# Reading a nanobody interface with a DUF2922 protein

The target is a DUF2922 domain-containing protein from Bacillota, possibly just one domain of it. Its site combines a helix, the loop that follows and a neighbouring strand edge.

Target sequence: MEQTLRLIFRNAEGRTVTMSVSNPKDPLESTDVDNAMDLIISTDIFQTSGGSITEKVKAEVVSRQVNTILEF

Starting nanobody (VHH): QVQLVESGGGLVQPGGSLRLSCAASGITSDRYVMGWYRQAPGKQRELVARSTSDGSTKYADSVKGRFTISRDNDKSTVYLQMNSLKPEDTAVYYCNILVPLNPDGDIEFSWGQGTQVTVSS

All structures and binding changes here come from a structure prediction model's assessment of each variant, not from measurement. Numbering is sequential along each chain, with no antibody scheme.

At the start, the binder's CDR3 hydrogen-bonds backbone to backbone with target S20 through G105 and I107. Binder V33, L98, P100, I107 and F109 cover a hydrophobic patch formed by target M19, V21, A36, L39, I40, I45 and F46. Around it, binder R31 hydrogen-bonds to the target's I45 backbone, while framework residues Y37 and R45 meet target N35 and D32. Each mutant is built on, and compared with, the best design so far, the incumbent.

## D106->W and F109->Y

D106->W with F109->Y on the target: probable impairment, as modelled. In the starting CDR3, D106 only grazes target S20, and F109 rests against target V21 and A36. The mutant has no reliable placement, so contacts cannot explain the loss. The starting design stays.

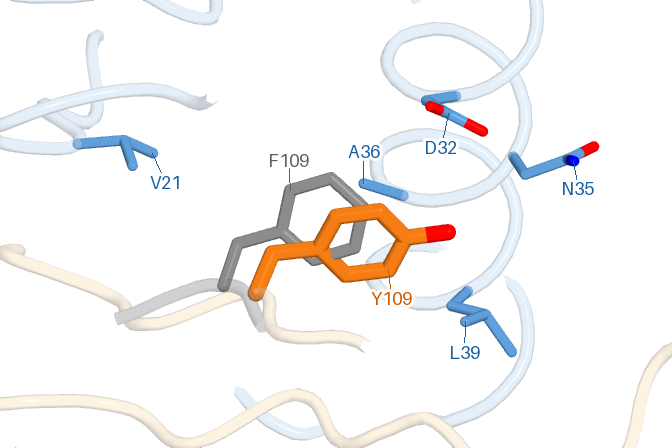
Binder F109->Y beside target V21, N35 and A36, with the old side chain gray, the new one orange and target residues blue. Only one of the repeated predictions is pictured each time, with dashes for its possible hydrogen bonds; only those that persist from model to model count as bonds in the text.

## P100->I and F109->Y

P100->I with F109->Y vs. the incumbent: predicted to be far stronger. Binder I100 keeps proline's contact with target F46 and adds I45. Binder Y109 leaves target V21, stays against A36 and hydrogen-bonds to N35. A branched hydrocarbon plausibly suits the greasy loop, and a hydroxyl the polar side of the helix, though neither change is isolated. The gain comes despite losses elsewhere, including binder R45's salt bridge to target D32. Both changes carry forward.

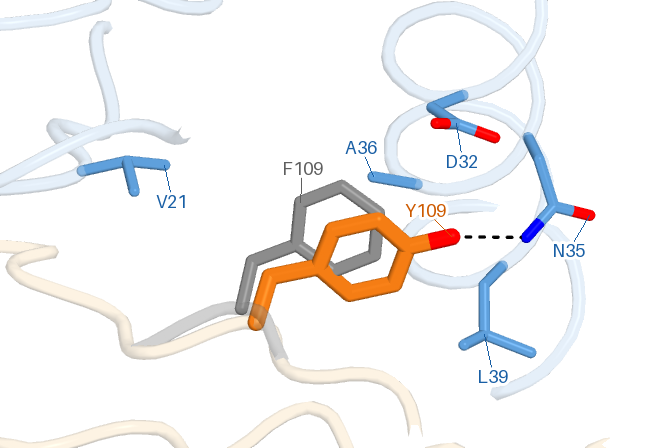
Binder F109->Y among target V21, D32, N35, A36 and L39.

## V33->I and Y109->M

For the V33->I, Y109->M mutant, we'd expect binding to be far weaker than the incumbent's. In CDR1, I33 touches target L39, T43 and I45, just as valine does. Binder M109 lies against target V21 and A36 but lacks the hydrogen bond to N35. That loss, or crowding at binder position 33, may outweigh the returning salt bridge. Neither change stays.

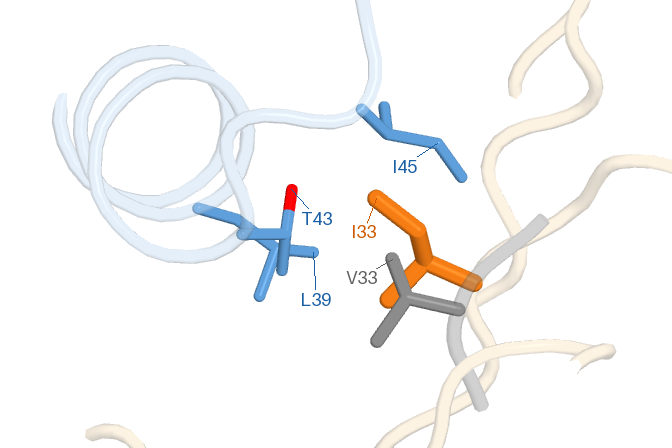
Binder V33->I beside target L39, T43 and I45.

## D104->E and D106->W

D104->E with D106->W on the target: probable improvement in predicted binding. Binder position 104 skims target T18 and F46 with either acid. W106, however, spreads across target T4, S20, V21 and S22, suggesting that a broad ring suits this strand surface. Binder R45 regains its salt bridge to target D32, and Y109 adds a hydrogen bond to that residue's backbone. D106->W also appears in the first, losing mutant, so context seems to matter. This becomes the incumbent.

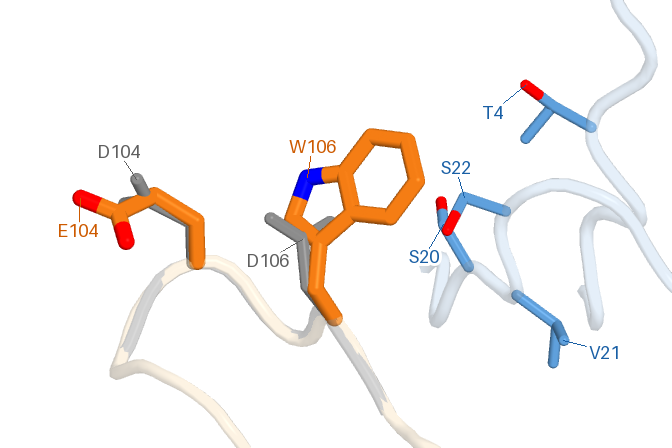
Binder D106->W and D104->E with target T4, S20, V21 and S22.

## Y32->V and L98->I

Y32->V with L98->I vs. the incumbent: far weaker by prediction. Binder Y32, in CDR1, hardly reaches target I45, while L98, in CDR3, sits against target A36, L39 and I40. Branching nearer the backbone might spoil that fit, but the mutant's position is too uncertain to tell. The incumbent holds.

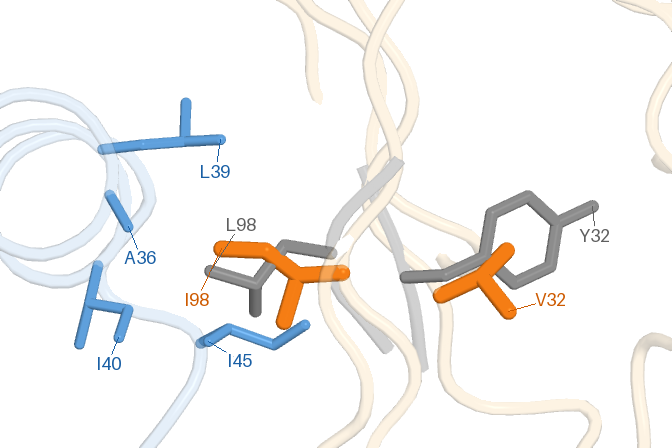
Binder L98->I and Y32->V near target A36, L39, I40 and I45.

## P103->L and G105->V

With P103->L and G105->V, we'd expect much weaker binding, so both are dropped. Binder P103 only brushes target F46, and G105 pairs with the target's S20 backbone. No dependable complex emerges. Proline restricts a backbone and glycine permits unusual angles, so replacing both could reshape CDR3.

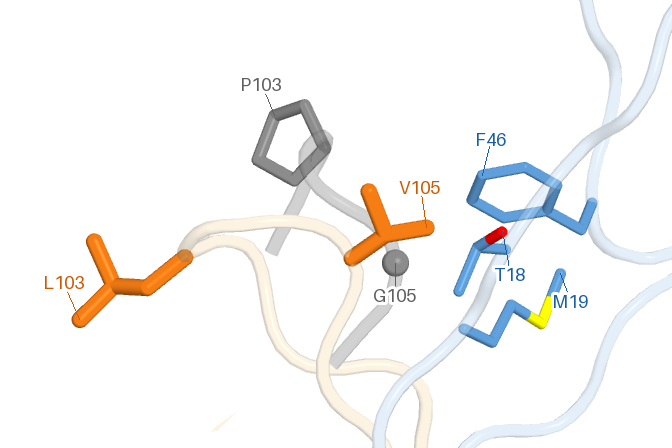
Binder G105->V and P103->L near target T18, M19 and F46.

## Y32->K and L98->T

Y32->K with L98->T on the target: a large predicted impairment. Threonine is shorter and more polar than the leucine covering target A36, L39 and I40, and lysine replaces a ring near target I45 with a charge. Either could hurt, but there is no trustworthy arrangement to inspect. Both are discarded.

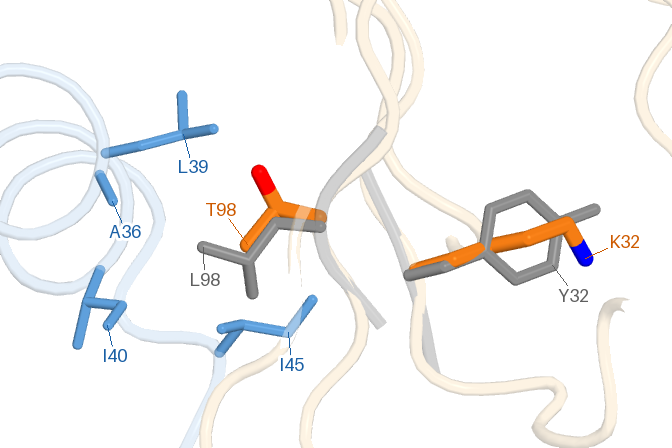
Binder L98->T and Y32->K, laid onto the earlier design's pose, with target A36, L39, I40 and I45.

## W106->D and Y109->F

W106->D with Y109->F vs. the incumbent: weaker, as computed. Restoring these starting residues reduces binder position 106 to a glancing touch on target S20. Binder F109 contacts target L5, V21 and A36 but cannot make tyrosine's hydrogen bonds to D32 and N35. Binder Y37 also loses its bond to target N35. Hydrophobic contact at 109 apparently does not repay the combined losses, and the incumbent remains.

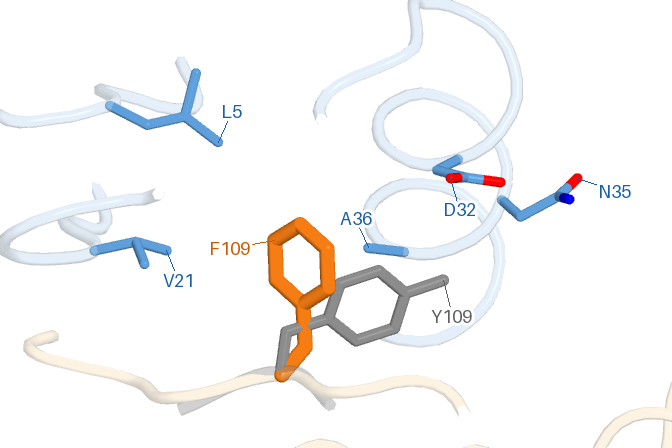
Binder Y109->F among target L5, V21, D32, N35 and A36.

## K58->D and I100->P

For K58->D with I100->P, expected binding falls far below the incumbent's. Binder position 58, in CDR2, has no consistent target contact either way. P100 keeps target F46 but gives up I45, and binder R50 and T52 come off target T43. This fits a useful role for isoleucine, although the charge reversal could also contribute. Neither is kept.

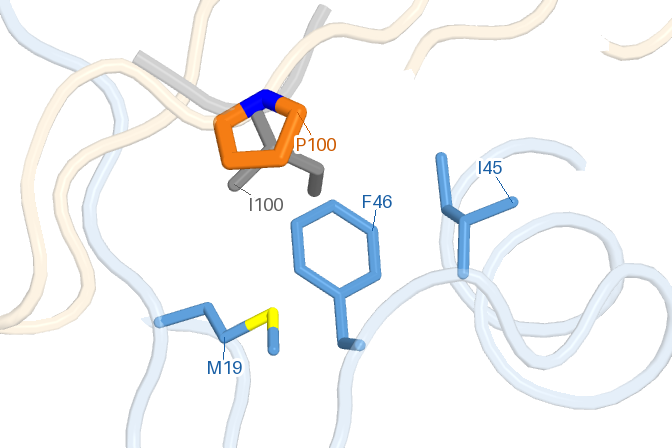
Binder I100->P beside target M19, I45 and F46.

## R31->V and I107->F

R31->V with I107->F on the target: severe impairment in the model. In the incumbent, R31 bonds to the target's I45 backbone, while I107 pairs with target S20 and leans on V21. Valine has no hydrogen-bonding side chain, and phenylalanine may crowd the strand. Without a settled pose these remain guesses. Both are dropped.

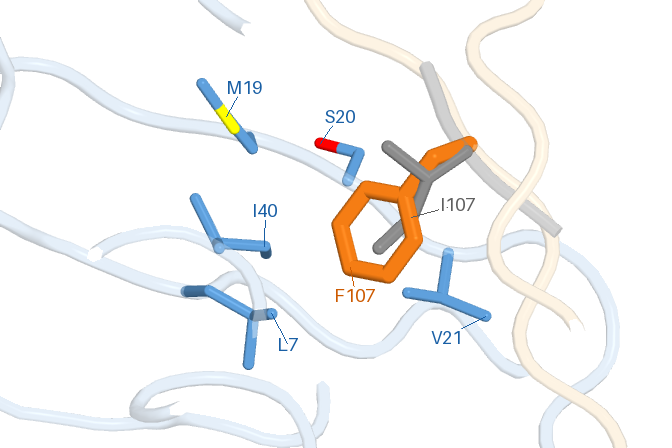
Binder I107->F among target L7, M19, S20, V21 and I40.

## V33->I and G105->S

V33->I with G105->S vs. the incumbent: predicted to be much weaker, and set aside. Binder I33 extends from target L39 to T43 and I45, and S105 retains the backbone bond to target S20. The contacts therefore don't explain the result. Strain from replacing glycine is possible, as is a poor fit for I33, now seen in two losing mutants.

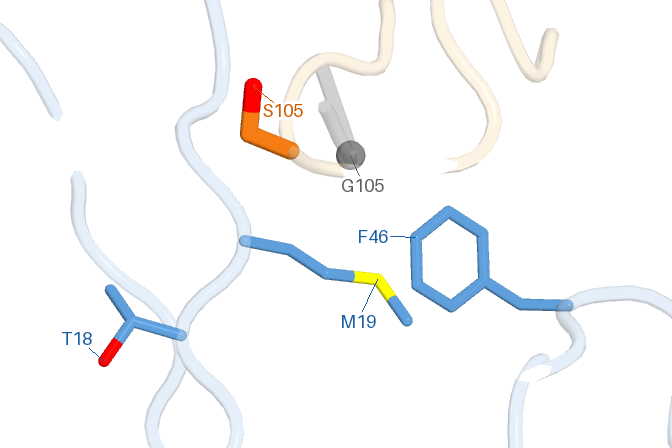
Binder G105->S near target T18, M19 and F46.

## R31->S and I107->L

For the R31->S, I107->L mutant, we'd expect far weaker binding. Binder S31 loses the bond to the target's I45 backbone, presumably for lack of reach. Binder L107 keeps target S20 and V21 and adds M19, but neighbouring W106 slips off target V21. Either disturbance could matter, and the incumbent stays.

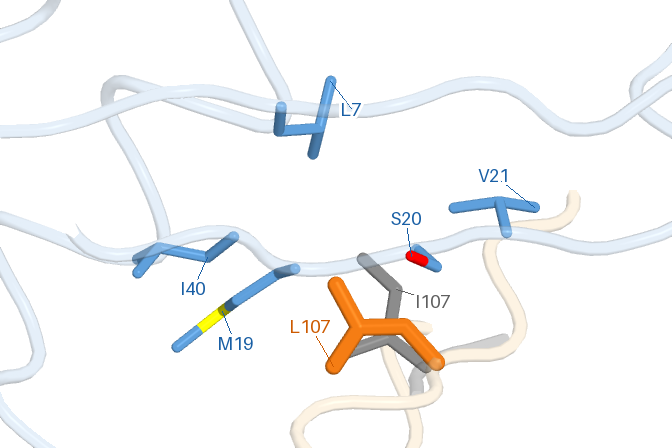
Binder I107->L beside target M19, S20 and V21.

## T52->I and Y109->R

T52->I with Y109->R on the target: a major computed impairment. Binder T52, in CDR2, normally rests on target T43, and Y109 fits against target D32, N35 and A36. Arginine might look attractive near an aspartate, but it lacks tyrosine's rigid ring, and isoleucine adds bulk. The mutant cannot be placed reliably, leaving the cause open. Neither carries forward.

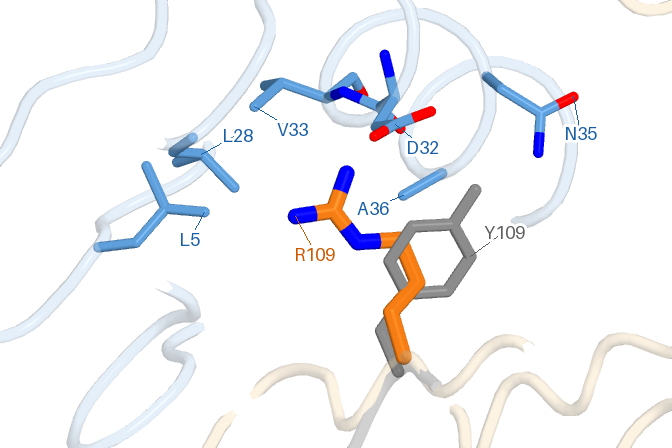
Binder Y109->R, laid onto the earlier design's pose, near target D32, N35 and A36.

## N96->T and G105->M

N96->T with G105->M vs. the incumbent: far weaker, as modelled. Binder position 96, in CDR3, remains marginal to the interface. M105 keeps the bond to target S20 and adds contact with M19, but binder I100 loses target I45 and binder Y109 no longer presses against target D32. Accommodating methionine may shift the loop, though T96 could also contribute. Both are discarded.

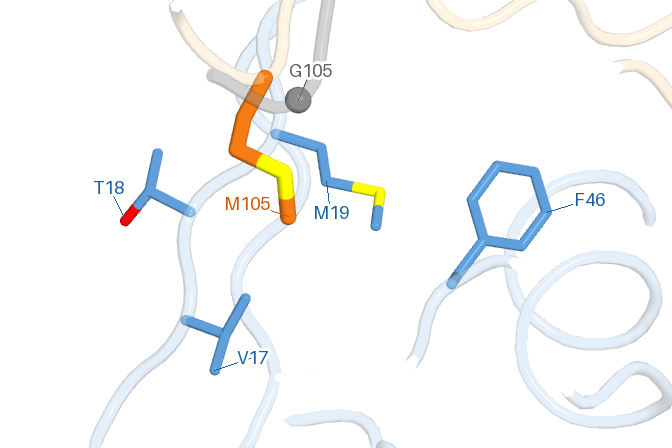
Binder G105->M near target V17, T18, M19 and F46.

## Y32->L and Y109->S

With Y32->L and Y109->S, we'd expect binding far below the incumbent's. Serine retains a hydroxyl but is probably too short to reproduce tyrosine's bonds to target D32 and N35. Binder Y32 scarcely meets target I45, though it might support CDR1. No convincing pose separates these possibilities, and the incumbent holds.

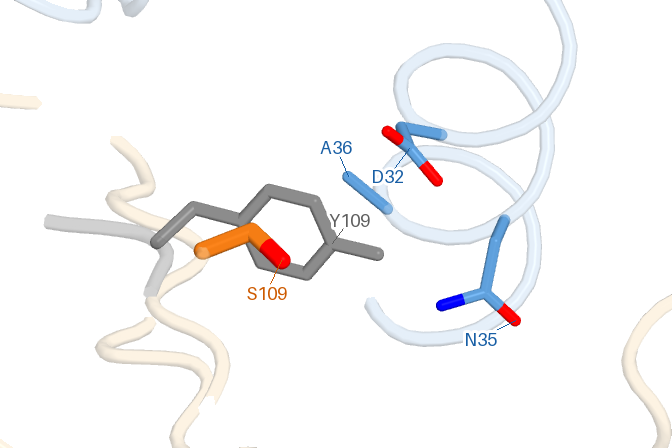
Binder Y109->S, laid onto the earlier design's pose, with target D32, N35 and A36.

## I107->V and Y109->F

I107->V with Y109->F on the target: a large expected impairment. Binder V107 preserves the contacts with target S20 and V21. F109 keeps target A36 but loses D32 and N35. Binder Y37 also loses its bond to target N35, and L98 leaves target A36. The missing hydroxyl is again a suspect, although valine's smaller volume may count too. Neither stays.

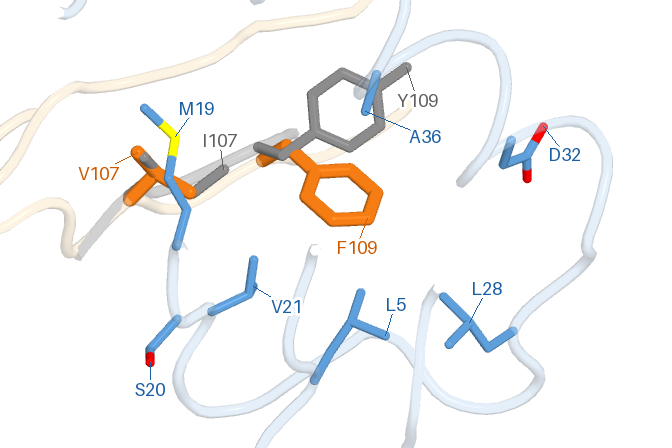
Binder I107->V and Y109->F with target S20, V21, D32 and A36.

## T52->L and I107->R

T52->L with I107->R vs. the incumbent: much weaker by prediction, and not retained. Arginine would bring charge to where isoleucine meets target V21, and leucine would add bulk beside target T43. Both are plausible penalties, but the model finds no secure placement to confirm either.

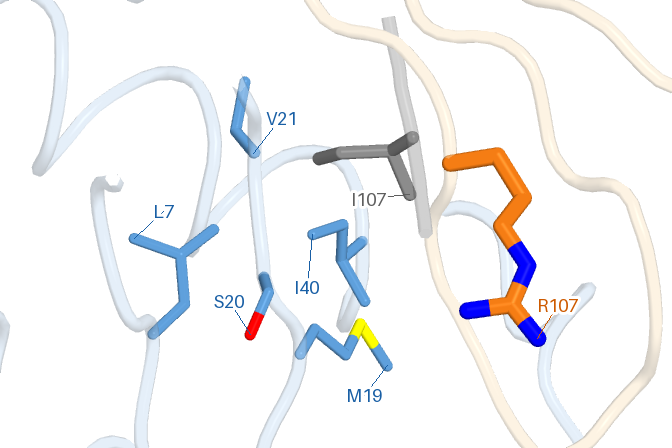
Binder I107->R among target L7, M19, S20, V21 and I40.

## What this target wants

The best design carries P100->I, D104->E, D106->W and F109->Y. It is predicted to bind far better than the start, with a confidently modelled interface.

Final sequence: QVQLVESGGGLVQPGGSLRLSCAASGITSDRYVMGWYRQAPGKQRELVARSTSDGSTKYADSVKGRFTISRDNDKSTVYLQMNSLKPEDTAVYYCNILVILNPEGWIEYSWGQGTQVTVSS

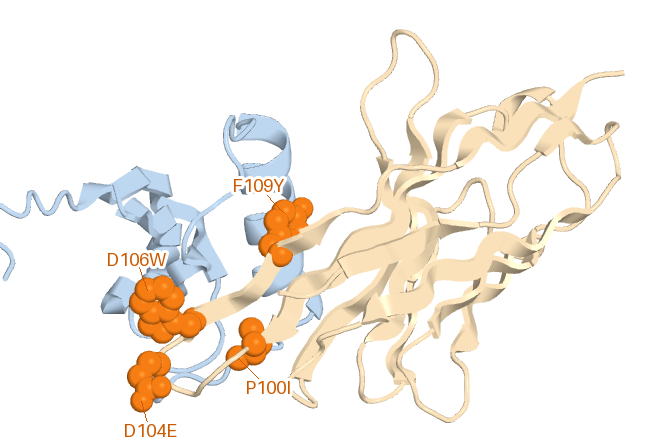
The final complex, with the target pale blue, the binder pale orange and side chains that differ from the start as orange spheres.

The predictions favor a hydrophobic CDR3 core bordered by hydrogen bonds. That means binder leucine at 98 against target A36, L39 and I40, isoleucine at 100 over target I45 and F46, and isoleucine at 107 beside target V21. In this setting they favor tryptophan at 106 across the target's strands and tyrosine at 109, whose ring and hydroxyl together suit target D32, N35 and A36. Binder G105 and I107 supply backbone pairing to target S20, while binder R31, Y37 and R45 provide polar anchors. Binder E104 has no evident contact role.

Since changes come in pairs, individual preferences are inferences. Still, the predictions disfavor every mutant that replaces binder G105, Y32, L98 or I107, removes Y109, shortens R31, or enlarges V33 or T52. Avoid assuming that a conservative swap is harmless or that extra contact helps: the favored design covers the hydrophobic patch while keeping its glycine and its hydrogen bonds to the helix.